Side-chain changes in a minibinder against a Bacillus group-specific protein

The target was Group-specific protein from Bacillus, with this sequence: MMNKNNRSQRLLKLLEANRKRHKPTHGALYDECICVLGAETKELSPERGSEIYKLLNDSYPFEWWGRISWNKVSLKHAIDSMNPISHLIPLESKVYILWSTGPTPVLYANLNDILRNIGDVTAVGSDTYLFCPNNFVIEFYHEGEIMIGFGKDRI

The starting design was a 94-residue minibinder: KSLLDYLKELAEIVSSDSPNKQEQIEEVLDKAGKSLGGDEIAFQIVKSYAKLLQFKNKIKELIESGDKNSEKEIRKYIHWIEEEAEILKFLLSQ

A model of the two together, with the target as the first chain:
Amino acid sequence: MMNKNNRSQRLLKLLEANRKRHKPTHGALYDECICVLGAETKELSPERGSEIYKLLNDSYPFEWWGRISWNKVSLKHAIDSMNPISHLIPLESKVYILWSTGPTPVLYANLNDILRNIGDVTAVGSDTYLFCPNNFVIEFYHEGEIMIGFGKDRI
Amino acid sequence: KSLLDYLKELAEIVSSDSPNKQEQIEEVLDKAGKSLGGDEIAFQIVKSYAKLLQFKNKIKELIESGDKNSEKEIRKYIHWIEEEAEILKFLLSQ
Repeated sequence: MMNKNNRSQRLLKLLEANRKRHKPTHGALYDECICVLGAETKELSPERGSEIYKLLNDSYPFEWWGRISWNKVSLKHAIDSMNPISHLIPLESKVYILWSTGPTPVLYANLNDILRNIGDVTAVGSDTYLFCPNNFVIEFYHEGEIMIGFGKDRI
Repeated sequence: KSLLDYLKELAEIVSSDSPNKQEQIEEVLDKAGKSLGGDEIAFQIVKSYAKLLQFKNKIKELIESGDKNSEKEIRKYIHWIEEEAEILKFLLSQ
């Protein structure tokens, strides 16, 4: 039986090969996202990004198609806008930004800066994850649903 | 139970008038993941096709709404279609 870690690595290799064939750059929307987030935002190397993807997949249960299995997450909130987030998590948090397309680099940025520019961030890819290890994740799903989940180590 | 069967089922769901399209699509994706097993390429084709159909349908809805201020949202979905189409093109070449 193929485990979650093995599948993630095969998928990343497949998407990496596709990226190398087609793009010397990450695209205009990614460049705009980097620009609006500012100089404190860090772009991770592919190796470091893969480690963060693995950590995300190890921290939350995922469906086969790559969405978090929200029925298996006990502490969660569905939200309709950005306003409730300030009441649920500290906006000064640093988080990783992961997009559903593996070739796009993982970013590390201030949550407040991300939320102020959320339109530019979520436009880069159809699904966006804002991930703070051992704390929380925010999923922006391509159908428009926004979900916040909390890790097991946070009571 | 074949790749083509799943693609046909997805097209039928998206073209329908069902109020539960998202749930129906996710059910197909779950079945495809279990049925296609370790054939990651086949499953990723199913997933990418589902997303392309959904984005196309969203653009159609935005056009039909008549809201002239939908251009930014339409351009976003066009971008997402372009990214997904590149993934699908790569997968089909494997």

All structures and effects on binding described here were predicted by computer, and none was measured.

The first design, L4→Q + Q22→V + F43→Y, ranked higher than the start. Binder position 4, in helix 1, had no lasting contact with the target either way. In helix 2, valine stayed against target E143 but gave up the glutamine's hydrogen bond to E145. In helix 3, phenylalanine had touched target W64 and W65, whereas tyrosine touched only W64. Binder L29 also gained contact with W64, including a backbone hydrogen bond. No single substitution could be credited, and all three were kept as the baseline, the running best against which the next design was compared.

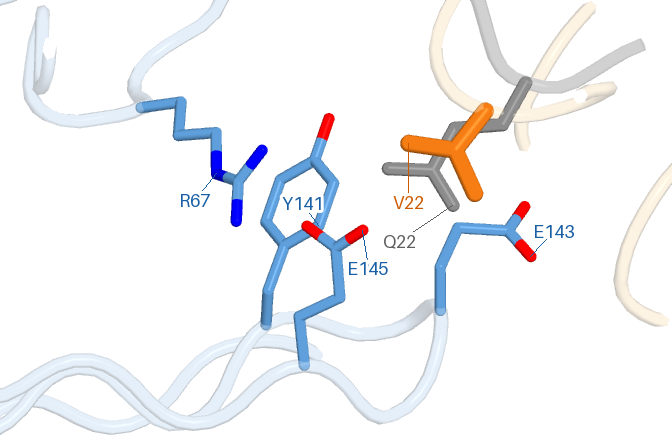
Binder Q22→V with target R67, Y141, E143 and E145; in the close-ups, the old side chain is gray, the new one orange and the target's residues blue. Each close-up shows one of several predicted models, with close polar atoms joined by dashes; the text goes by what most predictions agree on, which may be fewer bonds.

L91→F, in helix 4, was computed to be unfavorable. The leucine had rested against target L11, while the larger ring met L14 instead, and binder L29 and Q44 lost their contacts with target W64. Extra bulk here may have disturbed the fit further along the interface. Leucine stayed.

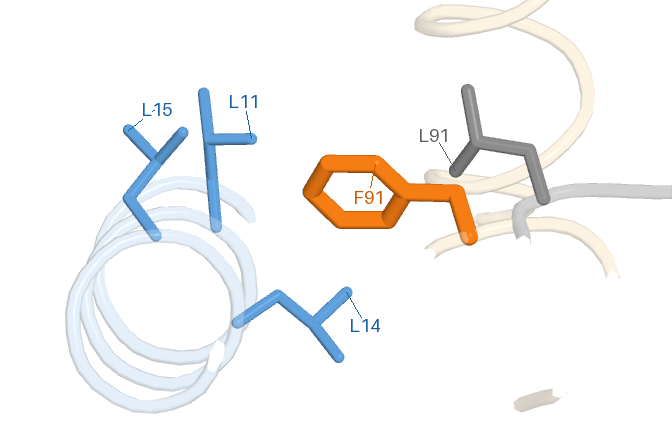
Binder L91→F with target L11, L14 and L15.

With G37→D, the ranking was essentially unchanged. This binder loop glycine had only grazed target R7, and the aspartate formed a salt bridge with it, while binder Q44 lost contact with target W64. Exposed charge pairs often yield little because water already satisfies both partners, which may have applied here. The aspartate was not adopted.

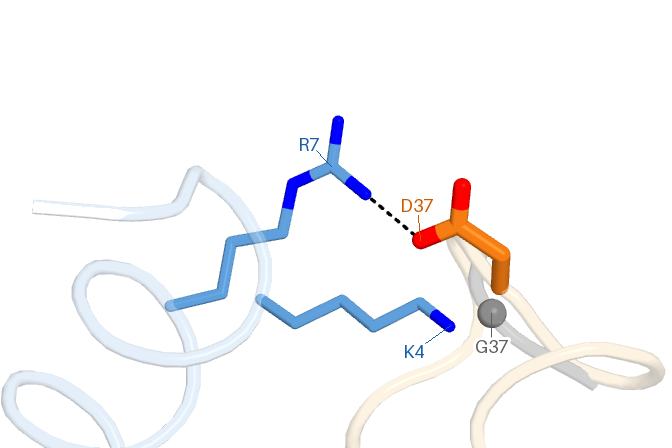
Binder G37→D with target K4 and R7.

L29→P + I87→F ranked far below the baseline. Proline lost the contacts binder L29 had made with target W64 and W65, including the backbone hydrogen bond. In helix 4, phenylalanine kept the isoleucine's contact with target L15 and reached N18 and T101, but the binder settled in a different position. Proline lacks a backbone NH and tends to distort helices, making it a plausible cause, although it was not tested alone. Both substitutions were dropped.

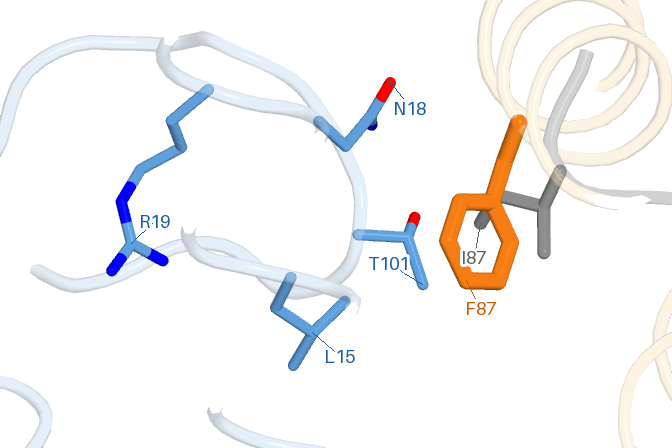
Binder I87→F with target L15, N18, R19 and T101.

The design carrying V22→K + L29→V + F55→N also ranked much lower and was discarded. In the baseline, these binder positions had touched target E143, the W64/W65 pair, and S126 and H142, respectively. The variant could not be placed reliably on the target, so its contacts offered no explanation. Shrinking the side chains at 29 and 55 may have removed too much nonpolar surface.

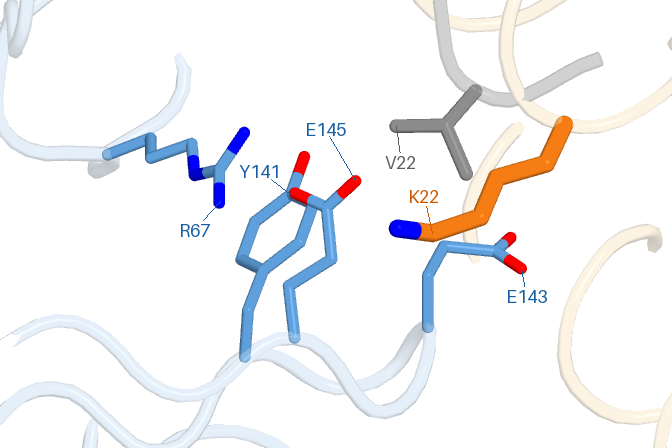
Binder V22→K, laid onto the earlier design's pose, with target R67, Y141, E143 and E145.

E26→Y + E83→M was computed to be strongly unfavorable. Binder E26, in helix 2, had lain against target W65, formed a salt bridge with R67 and hydrogen-bonded to Y141; tyrosine merely brushed Y141, H142 and E143. In helix 4, methionine exchanged the glutamate's salt bridge with target R19 for contact with G125. The binder moved on the target, and either lost charge or the tyrosine's bulk could have contributed. Both glutamates were retained.

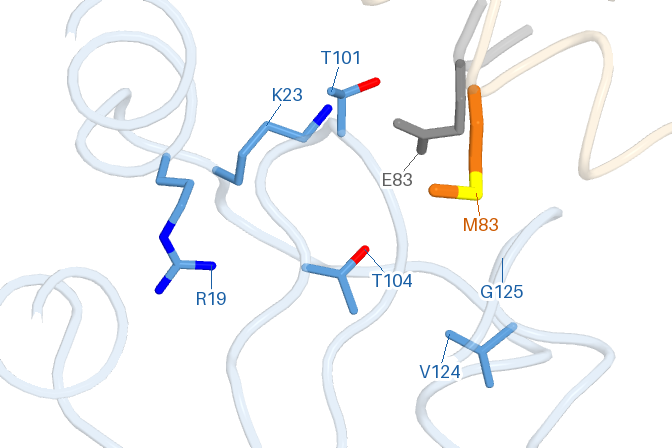
Binder E83→M with target R19, K23, T101, T104, V124 and G125.

Y43→L ranked higher and entered the baseline. Like the tyrosine, the leucine sat against target W64. Nearby, binder E40 left target R7 and L11 to hydrogen-bond with S8, and binder Q44 lost its contact with target W64. Because this substitution came alone, the gain belonged to it. A compact aliphatic side chain seemed to fit beside the tryptophan better than the aromatic ring had.

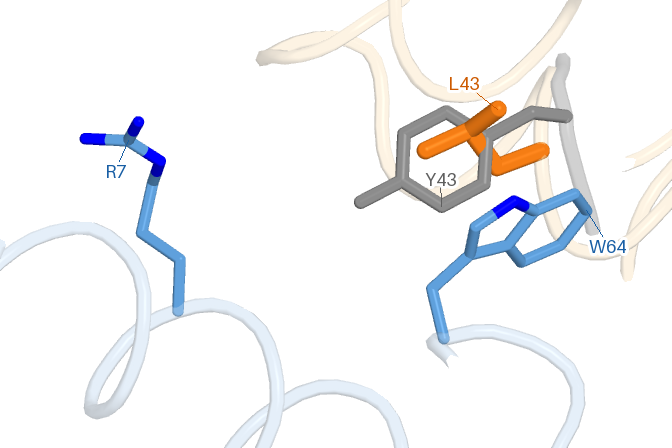
Binder Y43→L with target R7 and W64.

A large drop in rank followed E26→L + D30→N + Q44→R, and the design was set aside. Binder L26 still touched target W65 but could not form the polar bonds to R67 and Y141. Binder N30 also stayed against W65, while removing a negative charge close to target E63, and binder R44 extended the glutamine's contact with target L11 to L15. Binder E40 lost its hold on target S8. Relieving a likely repulsion was therefore not enough, and the source of the loss could not be isolated.

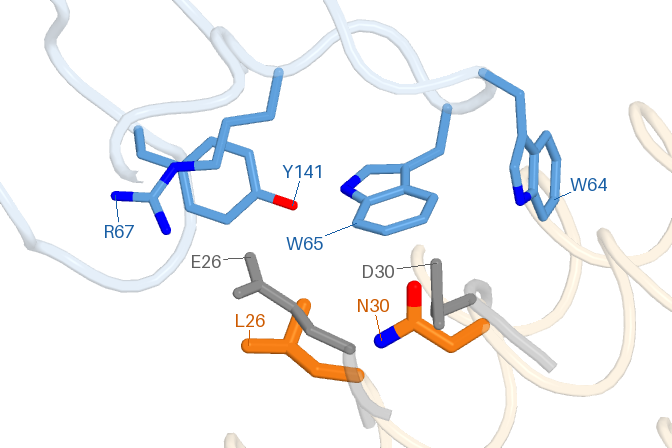
Binder E26→L + D30→N with target W64, W65, R67 and Y141.

E9→I + L29→Y was computed to be favorable, and both joined the baseline. Binder position 9, in helix 1, remained clear of the target. Tyrosine at 29 preserved the contacts with target W64 and W65 and the backbone hydrogen bond to W64. Elsewhere, binder R75 gained a salt bridge with target E32, binder H79 hydrogen-bonded to the backbone of target V124, and binder D30 drew away from target E63 and W65. An aromatic ring plausibly suited the tryptophans, though an indirect contribution from I9 could not be excluded.

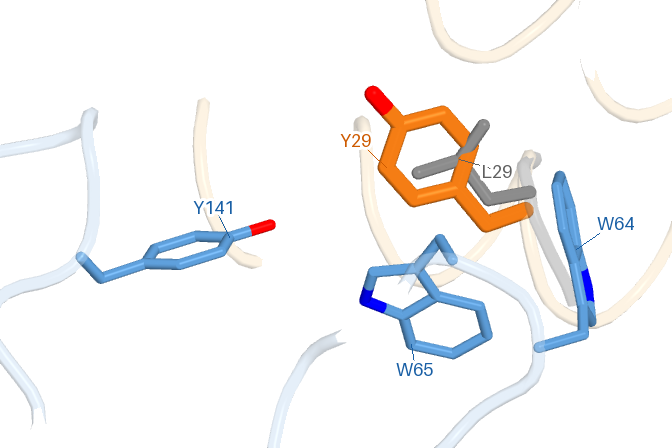
Binder L29→Y with target W64, W65 and Y141.

L43→F + V46→L ranked far lower, leaving the baseline as it was. Phenylalanine, the starting residue at 43, added contact with target W65 to that with W64, while binder position 46 did not engage the target before or after. However, binder Y29 and K47 both lost contact with W64, and Y29's backbone hydrogen bond disappeared. Crowding around the tryptophan would fit the earlier preference for leucine at 43, but the larger residue at 46 may have shared the blame.

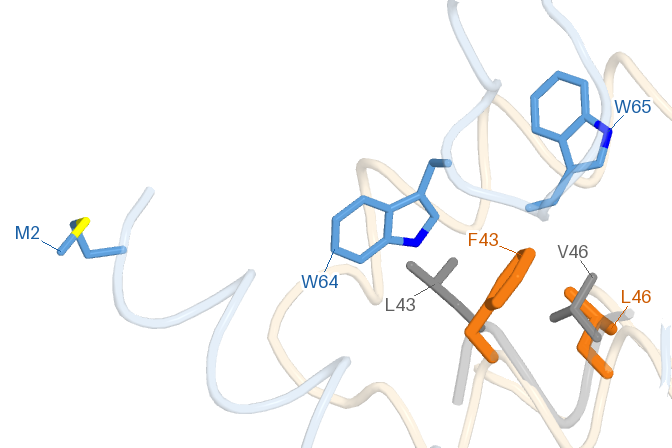
Binder L43→F + V46→L with target M2, W64 and W65.

On its own, Y29→R was computed to be unfavorable. Arginine still lay along target W64 and W65, but the backbone hydrogen bond was gone, and binder E26 lost its contacts with target W65, R67 and Y141. New bonds from binder Q44 to the target W64 backbone and from binder K51 to target D127 did not compensate. A flexible, charged side chain apparently supported this region less well, so tyrosine remained.

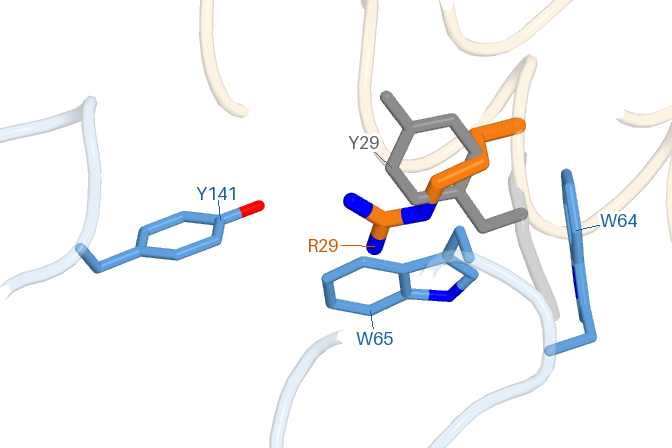
Binder Y29→R with target W64, W65 and Y141.

I25→Q + E40→A + F55→L ranked lower and was not kept. Binder Q25 hydrogen-bonded to target E143, which the isoleucine had scarcely reached. In helix 3, however, alanine gave up the bond to target S8, and leucine lost the phenylalanine's contacts with target S126 and H142. Polar bonds appeared elsewhere, while those to target Y141 and V124 vanished. Either shortened side chain might have accounted for the decline.

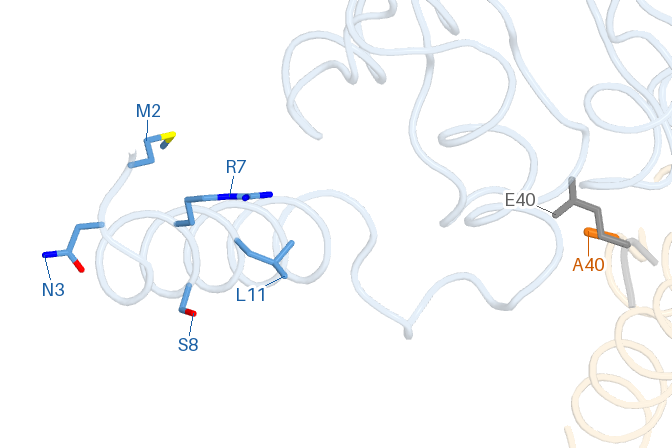
Binder E40→A with target M2, N3, R7, S8 and L11.

K72→R, in helix 4, left the ranking about where it was. Both side chains formed a salt bridge with target D120, suggesting that either positive group served equally well. The baseline kept lysine.

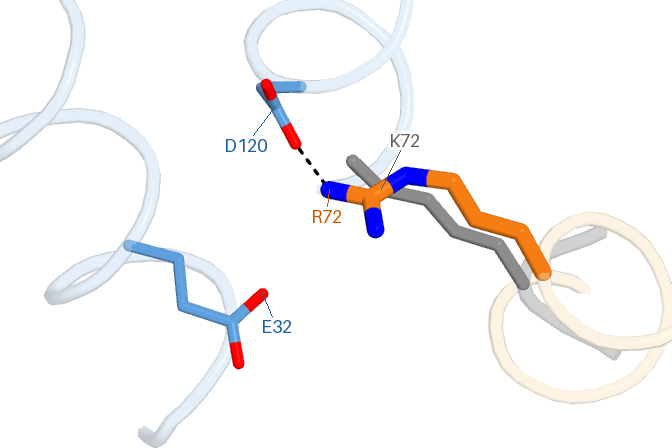
Binder K72→R with target E32 and D120.

The helix 3 pair K51→F + F55→W was computed to be unfavorable and was dropped. Binder F51 still touched target H142 but could not make the lysine's hydrogen bond to S126. Binder W55 kept contact with S126 and lost H142, and binder H79 lost its bond to the target V124 backbone. This partly polar loop surface may have been poorly suited to the added aromatic bulk.

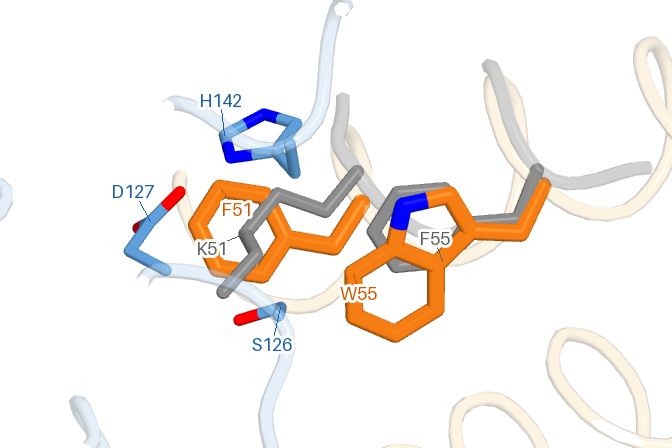
Binder K51→F + F55→W with target S126, D127 and H142.

E26→S ranked roughly level with the baseline and was not carried forward. Serine only skimmed target W65, without the glutamate's salt bridge to R67 or hydrogen bond to Y141. Those bonds thus appeared dispensable. The earlier large losses with tyrosine or leucine at 26 more likely reflected those bulky, less polar side chains or the accompanying substitutions.

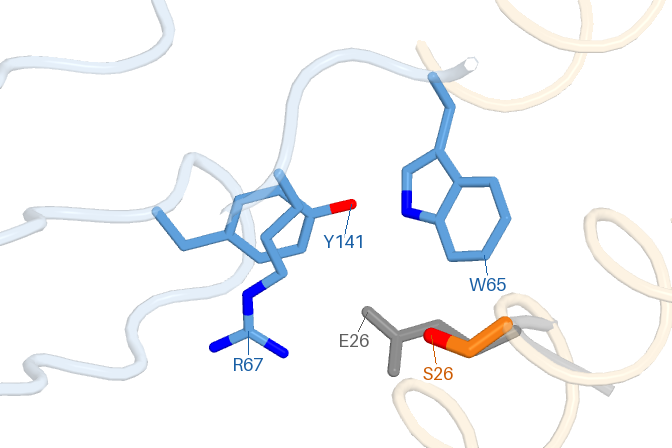
Binder E26→S with target W65, R67 and Y141.

The best design overall ranked far higher than the start and had a confidently predicted interface. It differed from the start by L4→Q + E9→I + Q22→V + L29→Y + F43→L.

Its sequence was: KSLQDYLKILAEIVSSDSPNKVEQIEEVYDKAGKSLGGDEIALQIVKSYAKLLQFKNKIKELIESGDKNSEKEIRKYIHWIEEEAEILKFLLSQ

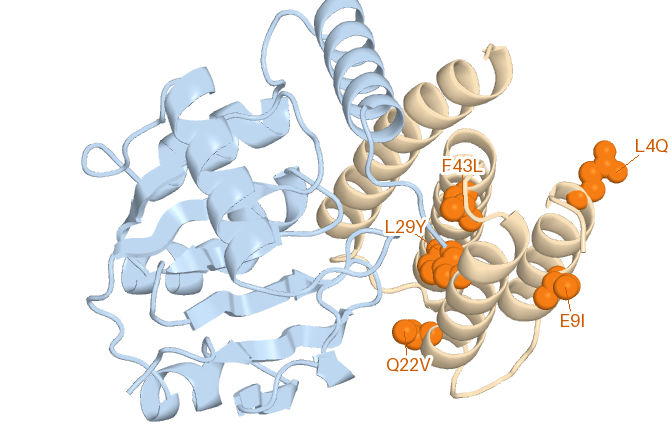
The whole final complex, with the target pale blue, the binder pale orange and side chains that differ from the start as orange spheres.

The predictions favored a close, uncrowded fit around target W64 and W65: tyrosine at binder position 29 and leucine at 43, with K47 alongside. At target S126 and H142, they favored retaining binder K51 and F55, though these were only changed in combinations. Binder helix 4 supplied further contacts that were not varied in the final arrangement, including H79 and W80 at the target's A123–S126 stretch and F90 against target L14, L15 and N18. Binder position 72 accepted either lysine or arginine opposite target D120, and position 26 accepted glutamate or serine.

The clearest substitutions to avoid were arginine at binder position 29, a return to tyrosine at 43 and phenylalanine at 91. Proline or valine at 29, phenylalanine restored at 43, and tyrosine or leucine at 26 were suspect on evidence from combinations only. Overall, the predictions rewarded preserving the fit around the target's tryptophans more than adding a salt bridge at the edge.